Side-chain changes in a nanobody modelled against an enoyl-CoA hydratase/isomerase family protein

The target, from Conexibacter sp. W3-3-2: MFRQVELHPLPVVAAVNGLTIAGGLELALACDFIVASSTARIADGHATYGLFPGAGGAVRLPRRIGTARAKLLLFTGQSRTAVEMEQWGLVDVVADPDALEADVQAICAEIAQRSPVGVRRMKQVVNDQESLPVDRGLRMELDACQIHLGTEDVAEGLAAFNDHRAPKFPGR

The starting nanobody, numbered sequentially along the chain: QVQLQESGGGLVQAGGSLRLSCAASGSISNNYILTWYRQAPGKQREWVATMLPSGRETYASSVEGRFTLSRDNAKNTVYLQMNSLKPEDTAVYYCNLREDYDEYWGQGTQVTVSS

Modelled complex:
């Protein structure tokens, strides 16, 4: 289930507006980034009841906030505010509670103005490089770049740049 | 189990002031978020102000500069001082508390601002 979110060809944003605990955190960690209300609280929480984060919490949390802070949250079961979690790198954007939906929609609208095939390819490279040495990751990036340069989206992007206008990407 | 009780609501003339209290009883952590919301008849609930565990305060733009939060840690009480009240501030005001894994709501207190 959660790997399907991670592997989804389009960007997936987690919008967090309340209490996000255990499996809810693990789902949010599988998303591409997290936008949270300033009133949200976030925890793993499994340890409090002798449970285990079996949906990727122990793997994905340290990749966002580092191993030491991940261990602190995992071992103690502590919840933290979204504002604290932004400072630690878990939450990427903090919104006022009544602006959360609008802020998420604005981010989605920005992404929607980009090349869909380009965004998909960027997500794949960013995700896949995590399991590669840097030199192999850079080679994979170059290969993806070569494929992308042959798309109609690149042709449109260059034309729009030369014409000083906004591009309208065909998605191919 | 935490219980929240709002008090301090009432009828006031435009330009006047009220002070709302949200008192938390029961066992709470020292690391809570307390938020004031308000809801006028037929409208959606609206965020008013938030006190973060650090003591940092945030306010909706519609009330910034007129409303002020303060906290009495000894009584587990957060206050909302409402100055320069306008008829559009008329609503039921609710406090909300989030701590640990739990969320609690008060029953609400009516604020009515007459012109």
């Amino acid at each position: 289930m959660f790997r399907q979110v991670e592997l989804h060809p389009l960007p997936v944003v987690a919008a967090v507006n309340g209490l996000t605990i255990a499996g809810g955190l693990e789902l949010a960690l599988a998303c591409d980034f997290i936008v949270a209300s300033s009133t949200a609280r976030i925890a793993d929480g499994h340890a409090t009841y002798g449970l285990f984060p079996g949906a990727g919490g122990a793997v994905r949390l340290p990749r966002r906030i580092g191993t030491a802070r991940a261990k602190l949250l995992l071992f103690t079961g502590q919840s933290r505010t979204a504002v604290e979690m932004e400072q630690w790198g878990l939450v990427d954007v903090v919104a006022d509670p009544d602006a959360l939906e609008a802020d998420v929609q604005a981010i989605c609208a920005e992404i929607a103005q980009r090349s869909p095939v380009g965004v998909r390819r960027m997500k794949q490279v960013v995700n896949d490089q995590e399991s590669l040495p840097v030199d192999r990751g850079l080679r994979m990036e170059l290969d993806a770049c070569q494929i992308h340069l042959g798309t109609e989206d690149v042709a449109e992007g260059l034309a729009a740049f030369n014409d000083h206008r906004a591009p309208k990407f065909p998605g191919r | 189990q935490v219980q929240l009780q709002e008090s301090g609501g009432g009828l006031v003339q435009a330009g006047g002031s009220l002070r709302l209290s949200c008192a938390a009883s029961g066992s709470i952590s020292n690391n809570y978020i307390l938020t004031w919301y308000r809801q006028a008849p037929g409208k959606q609930r609206e965020w008013v102000a938030t006190m973060l565990p650090s003591g940092r305060e945030t306010y909706a733009s519609s009330v910034e500069g007129r409303f002020t939060l303060s906290r009495d840690n000894a009584k587990n009480t957060v206050y909302l001082q409402m100055n320069s009240l306008k008829p559009e501030d008329t609503a039921v005001y609710y406090c909300n508390l989030r701590e640990d894994y739990d969320e609690y709501w008060g029953q609400g207190t009516q604020v009515t601002v007459s012109s």

All structures and effects described here are computer predictions, and none has been confirmed by experiment.

1. With phenylalanine in place of Arg98 in the nanobody's CDR3, the modelled interaction gets stronger. Arginine lies against target Gly18, Leu19 and Arg41 and hydrogen bonds to Asn17 and Thr39. Phenylalanine gives up the bonds but keeps the packing, while nanobody Tyr101 trades target Ala43, Gly45 and Tyr49 for Leu19. A flat, uncharged ring probably suits this patch beside the positive Arg41. This variant becomes the parent sequence.

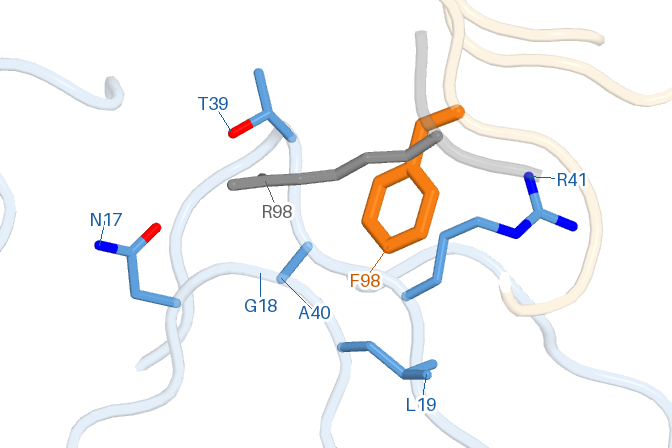
Phenylalanine in place of Arg98 near target Asn17, Gly18, Leu19, Thr39 and Arg41, with the old side chain gray, the new one orange and target residues blue. In every panel, a dashed line is a polar contact in that particular model; the description keeps to bonds found in a majority of the models.

2. Tyrosine in place of Phe98 is predicted to impair binding severely. No reliable pose emerges to compare with the parent's packing on target Gly18, Leu19 and Arg41. The only addition is a hydroxyl, which may lack room or a bonding partner there.

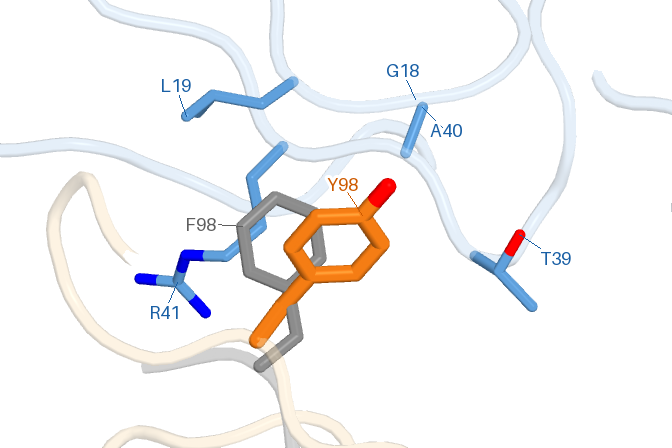
Tyrosine in place of Phe98, with target Gly18, Leu19 and Arg41.

3. Leucine in place of CDR3 Tyr101 is strongly disfavored by the calculation, which cannot place the nanobody with confidence. Tyrosine rests on target Leu19, Ile21, Thr48 and Ser79 and hydrogen bonds to Thr48 and the Gly77 backbone. Leucine is shorter and has no polar tip, so it presumably cannot do both jobs.

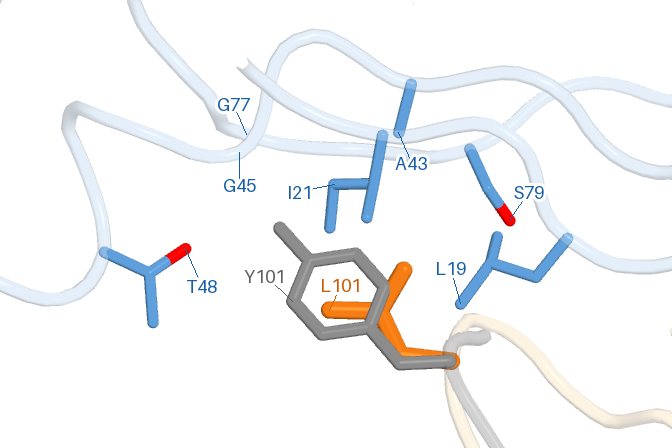
Leucine in place of Tyr101, with target Leu19, Ile21, Thr48, Gly77 and Ser79.

4. The variant with methionine in place of Ile33 in CDR1 is predicted to improve binding. Isoleucine touches target Thr39, Arg41 and Thr81; methionine keeps Thr39 and Arg41, and the nanobody's framework Trp47 gains a backbone hydrogen bond to target Asp98. The flexible, unbranched side chain may let the nanobody settle more comfortably. Met33 joins the parent sequence.

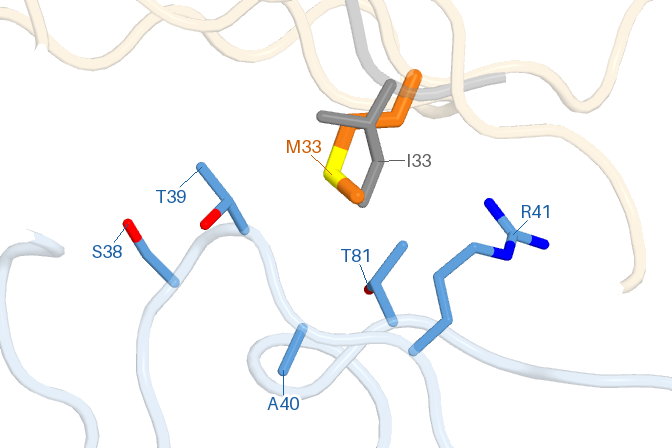
Methionine in place of Ile33, with target Thr39, Arg41 and Thr81.

5. Tyrosine in place of Leu52 in CDR2 is predicted to be tolerated, with essentially no effect. Leucine touches only target Val83, whereas tyrosine also reaches Thr81 and hydrogen bonds to the Ser38 backbone. The added contacts bring no evident gain, and the parent sequence keeps leucine.

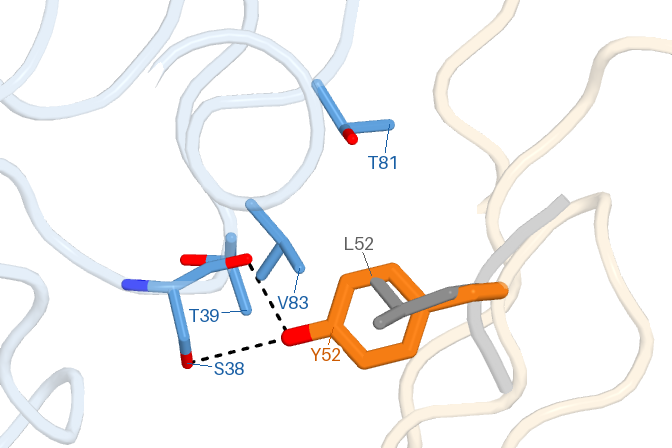
Tyrosine in place of Leu52, with target Ser38, Thr81 and Val83.

6. With serine in place of CDR2 Pro53, the modelled interface deteriorates sharply. Proline rests against target Thr81, while the variant has no dependable pose. Small, polar serine may leave the loop less well organized, but that lost contact alone hardly explains so large an effect.

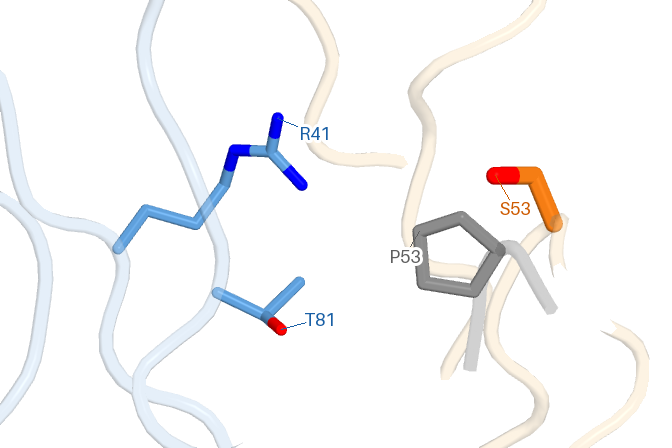
Serine in place of Pro53, with target Arg41 and Thr81.

7. This variant carries tyrosine in place of Leu52, lysine in place of Arg56 and arginine in place of Thr58, all in CDR2, and is predicted to be advantageous. Tyr52 again adds target Thr81 and the Ser38 backbone bond to the Val83 contact. Arg56 only grazes Val83, and lysine makes no lasting contact. Thr58 has no steady partner, but the longer arginine lies against target Ser38 and forms a salt bridge with Asp96. That charge pair is a plausible source of the gain, although no variant isolates it. All three changes enter the parent sequence.

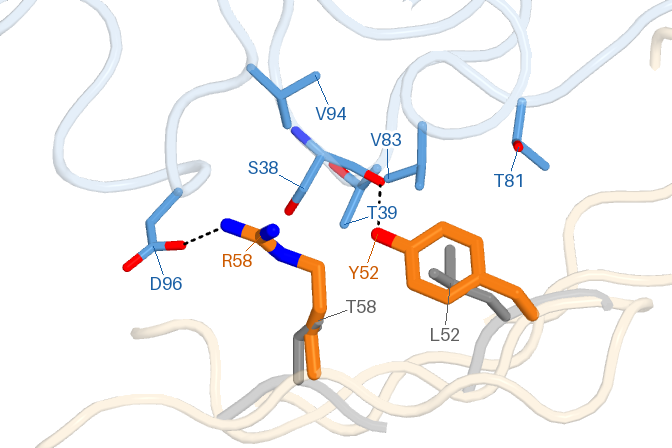
Tyrosine in place of Leu52 and arginine in place of Thr58, with target Ser38, Thr81, Val83 and Asp96.

8. Combining aspartate in place of CDR1 Asn31, tyrosine in place of Arg58 and glutamine in place of Phe98 is predicted to be very damaging. The pose becomes uncertain. Asn31 merely brushes target Arg41, but the other changes remove the charge that pairs with Asp96 and the ring that covers Gly18 and Leu19. Their separate costs cannot be told apart.

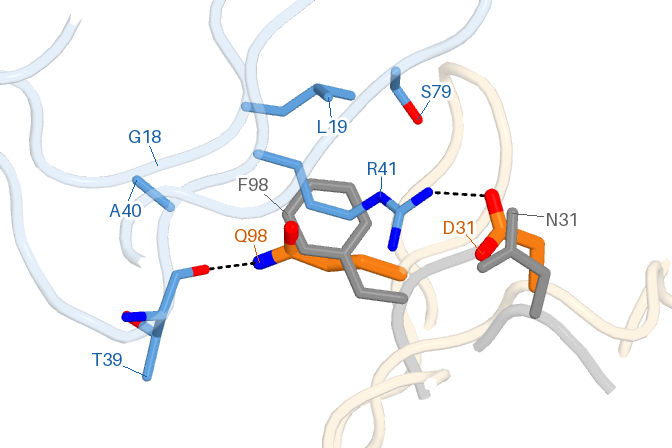
Glutamine in place of Phe98 and aspartate in place of Asn31, with target Gly18, Leu19, Arg41 and Ser79.

9. With isoleucine in place of Phe98, the modelled interaction gets much weaker. Isoleucine keeps target Arg41 but misses Gly18 and Leu19. Nanobody Met33 loses Arg41, and Tyr101 shifts from target Leu19 and Ser79 to Gly45 and Tyr49. Hydrophobicity seems insufficient here without the reach to span the patch.

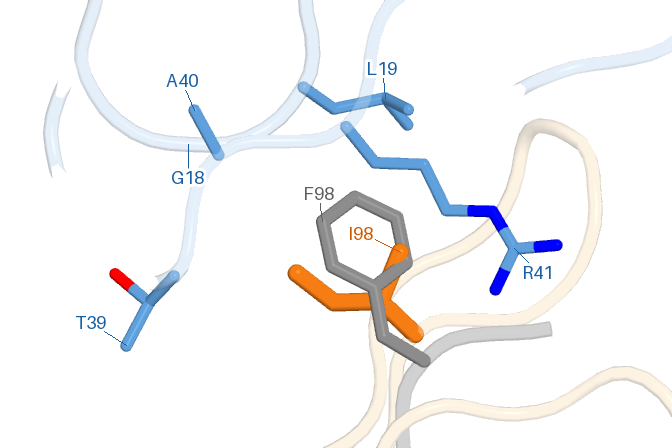
Isoleucine in place of Phe98, with target Gly18, Leu19 and Arg41.

10. Glutamate in place of Tyr101 is predicted to impair binding greatly. It still touches target Leu19 and Ile21, but loses the Ser79 contact and the hydrogen bonds to Thr48 and Gly77. Nanobody Phe98 also leaves Gly18, though Asp100 gains a backbone bond to target Arg41. A charge among nonpolar side chains is probably a poor exchange for an anchored ring.

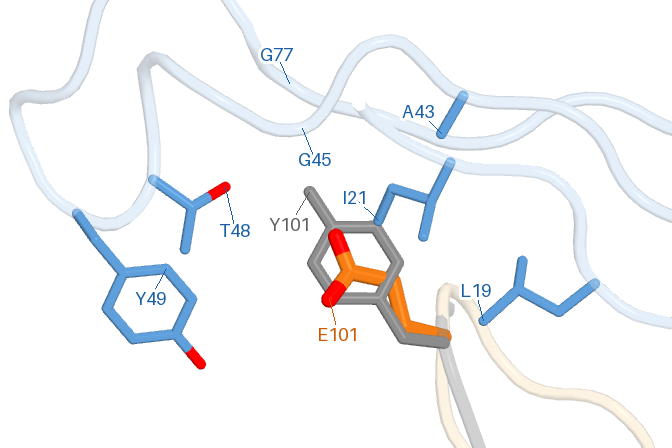
Glutamate in place of Tyr101, with target Leu19, Ile21, Thr48 and Gly77.

11. The variant with aspartate in place of Asn31, arginine in place of Met33 and proline in place of Tyr101 is heavily disfavored by the calculation. The nanobody adopts a different pose: Asp31 pairs with target Arg172, Arg33 lies against Thr151 and Arg172, and Pro101 only skims Arg120. Losing the tyrosine anchor and bringing a positive charge toward Arg41 could each unsettle the original arrangement.

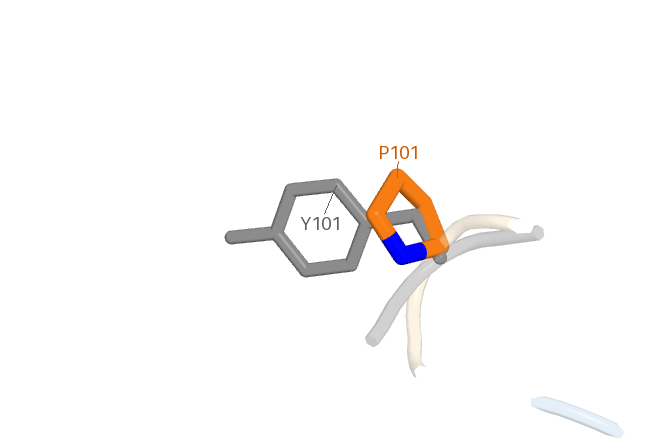
Proline in place of Tyr101, with the parent overlaid on the variant's pose and no target residue near enough to draw.

12. With phenylalanine in place of Pro53, the modelled interaction stays about the same. The ring finds no steady partner, so the contact with target Thr81 goes, while nanobody Asn31 gains a hydrogen bond to the target's Ser79 backbone. Proline itself thus appears dispensable, and the contacts do not show why serine fares so much worse. The parent sequence retains Pro53.

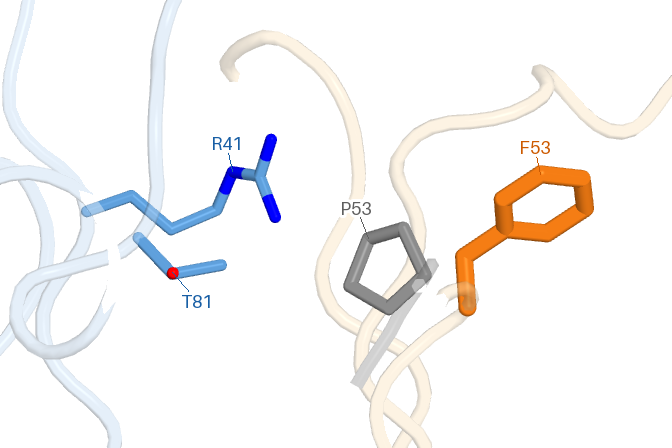
Phenylalanine in place of Pro53, with target Arg41 and Thr81.

13. With serine in place of CDR1 Asn30, isoleucine in place of Met33 and lysine in place of Phe98, the modelled interface deteriorates markedly. Position 30 makes no steady contact either way, and Ile33 lacks methionine's contact with target Thr39. Lysine covers Gly18, Leu19 and Arg41 and bonds to the Thr39 backbone, but Tyr101 again slips off Leu19 and Ser79. Undoing the Met33 change and placing a positive charge beside Arg41 may both contribute.

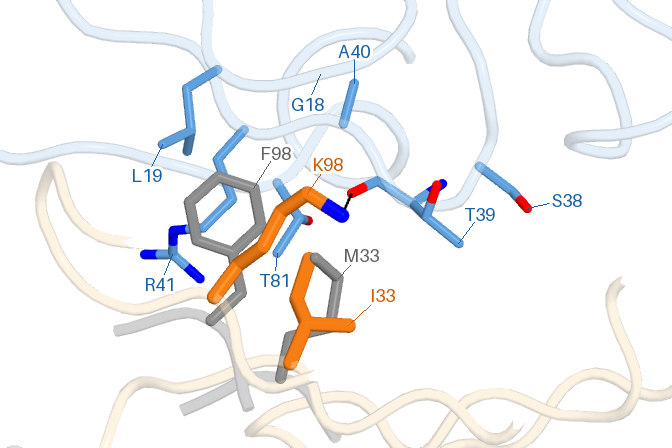
Lysine in place of Phe98 and isoleucine in place of Met33, with target Gly18, Leu19, Thr39, Arg41 and Thr81.

14. Methionine in place of Tyr52 makes the modelled interaction weaker. It preserves the packing on target Thr81 and Val83 but cannot make the hydrogen bond to Ser38. Since leucine and tyrosine perform alike in variant 5, that bond may matter only alongside Arg58, or methionine may simply fit less well than either.

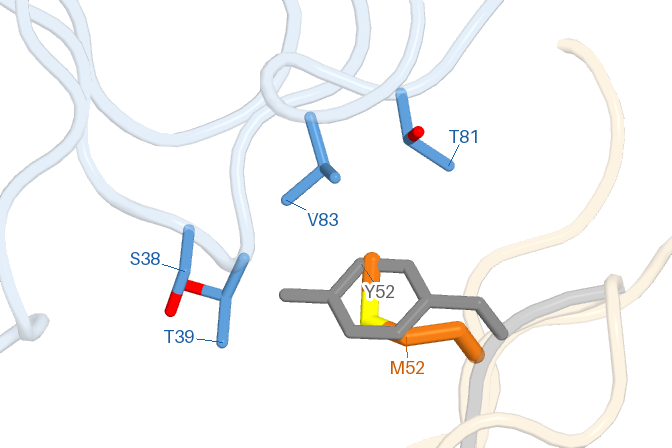
Methionine in place of Tyr52, with target Ser38, Thr81 and Val83.

15. A variant with glutamate in place of Met33, serine in place of Pro53 and threonine in place of CDR2 Ser54 is predicted to impair binding. Glu33 forms a salt bridge with target Arg41 and touches Thr81 but loses Thr39. Ser53 gives up proline's Thr81 contact, and position 54 stays out of steady contact. Serine at 53 is damaging alone in an earlier parent, so this result cannot establish what the salt bridge is worth.

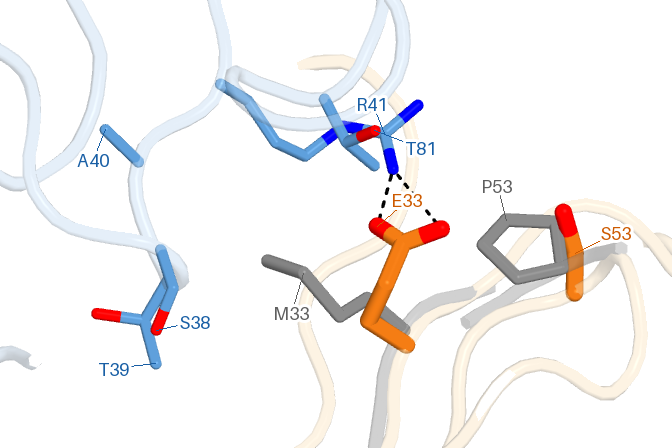
Glutamate in place of Met33 and serine in place of Pro53, with target Thr39, Arg41 and Thr81.

16. Methionine in place of Phe98 is disfavored by the calculation. Like phenylalanine, it reaches target Gly18, Leu19 and Arg41, yet nanobody Tyr101 moves from Leu19 and Ser79 toward Ala43, Gly45 and Tyr49. A similar arrangement accompanies arginine, isoleucine and lysine at 98, suggesting that the phenyl ring also helps position Tyr101.

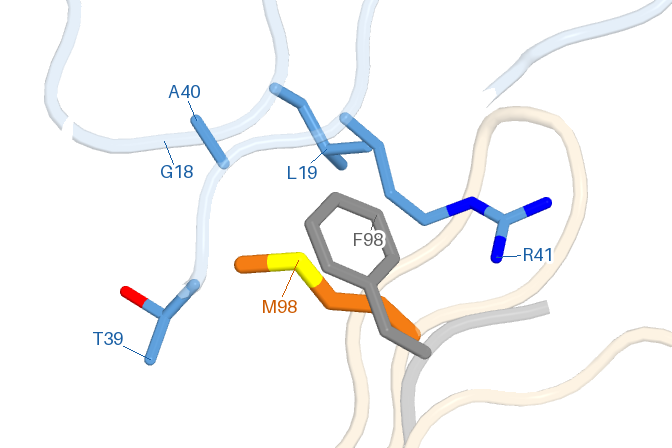
Methionine in place of Phe98, with target Gly18, Leu19 and Arg41.

The best design is variant 7, which carries Met33, Tyr52, Lys56, Arg58 and Phe98. Its interface is modelled with confidence, and it is predicted to bind far better than the starting nanobody.

Its sequence: QVQLQESGGGLVQAGGSLRLSCAASGSISNNYMLTWYRQAPGKQREWVATMYPSGKERYASSVEGRFTLSRDNAKNTVYLQMNSLKPEDTAVYYCNLFEDYDEYWGQGTQVTVSS

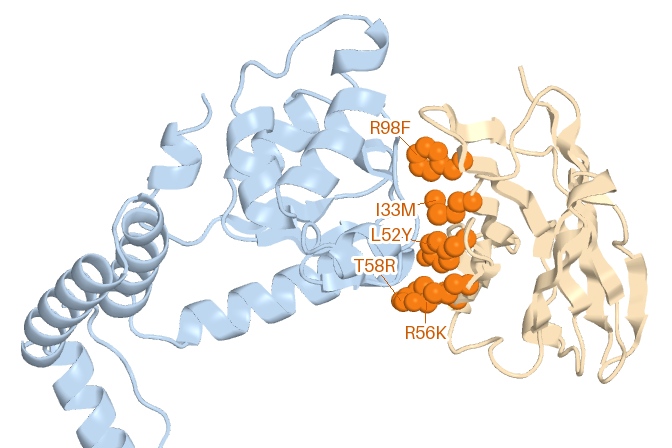
The final complex, with the target pale blue, the nanobody pale orange and side chains that differ from the start as orange spheres.

Against this target, the predictions favor two aromatic anchors in CDR3: phenylalanine at 98, across target Gly18, Leu19 and Arg41, and tyrosine at 101, packed on Leu19 and Ile21 and bonded to Thr48 and Gly77. Around them, they favor flexible, nonpolar methionine at 33 over target Thr39 and Arg41, and a CDR2 combining Tyr52, near Ser38 and Val83, with a positive Arg58 facing Asp96. Nanobody Trp47 and Asp100 supply further contacts, though neither is varied. Position 53 accepts proline or phenylalanine. The predictions argue against serine at 53, methionine at 52, non-aromatic replacements at 98 or 101, and even an added hydroxyl on Phe98.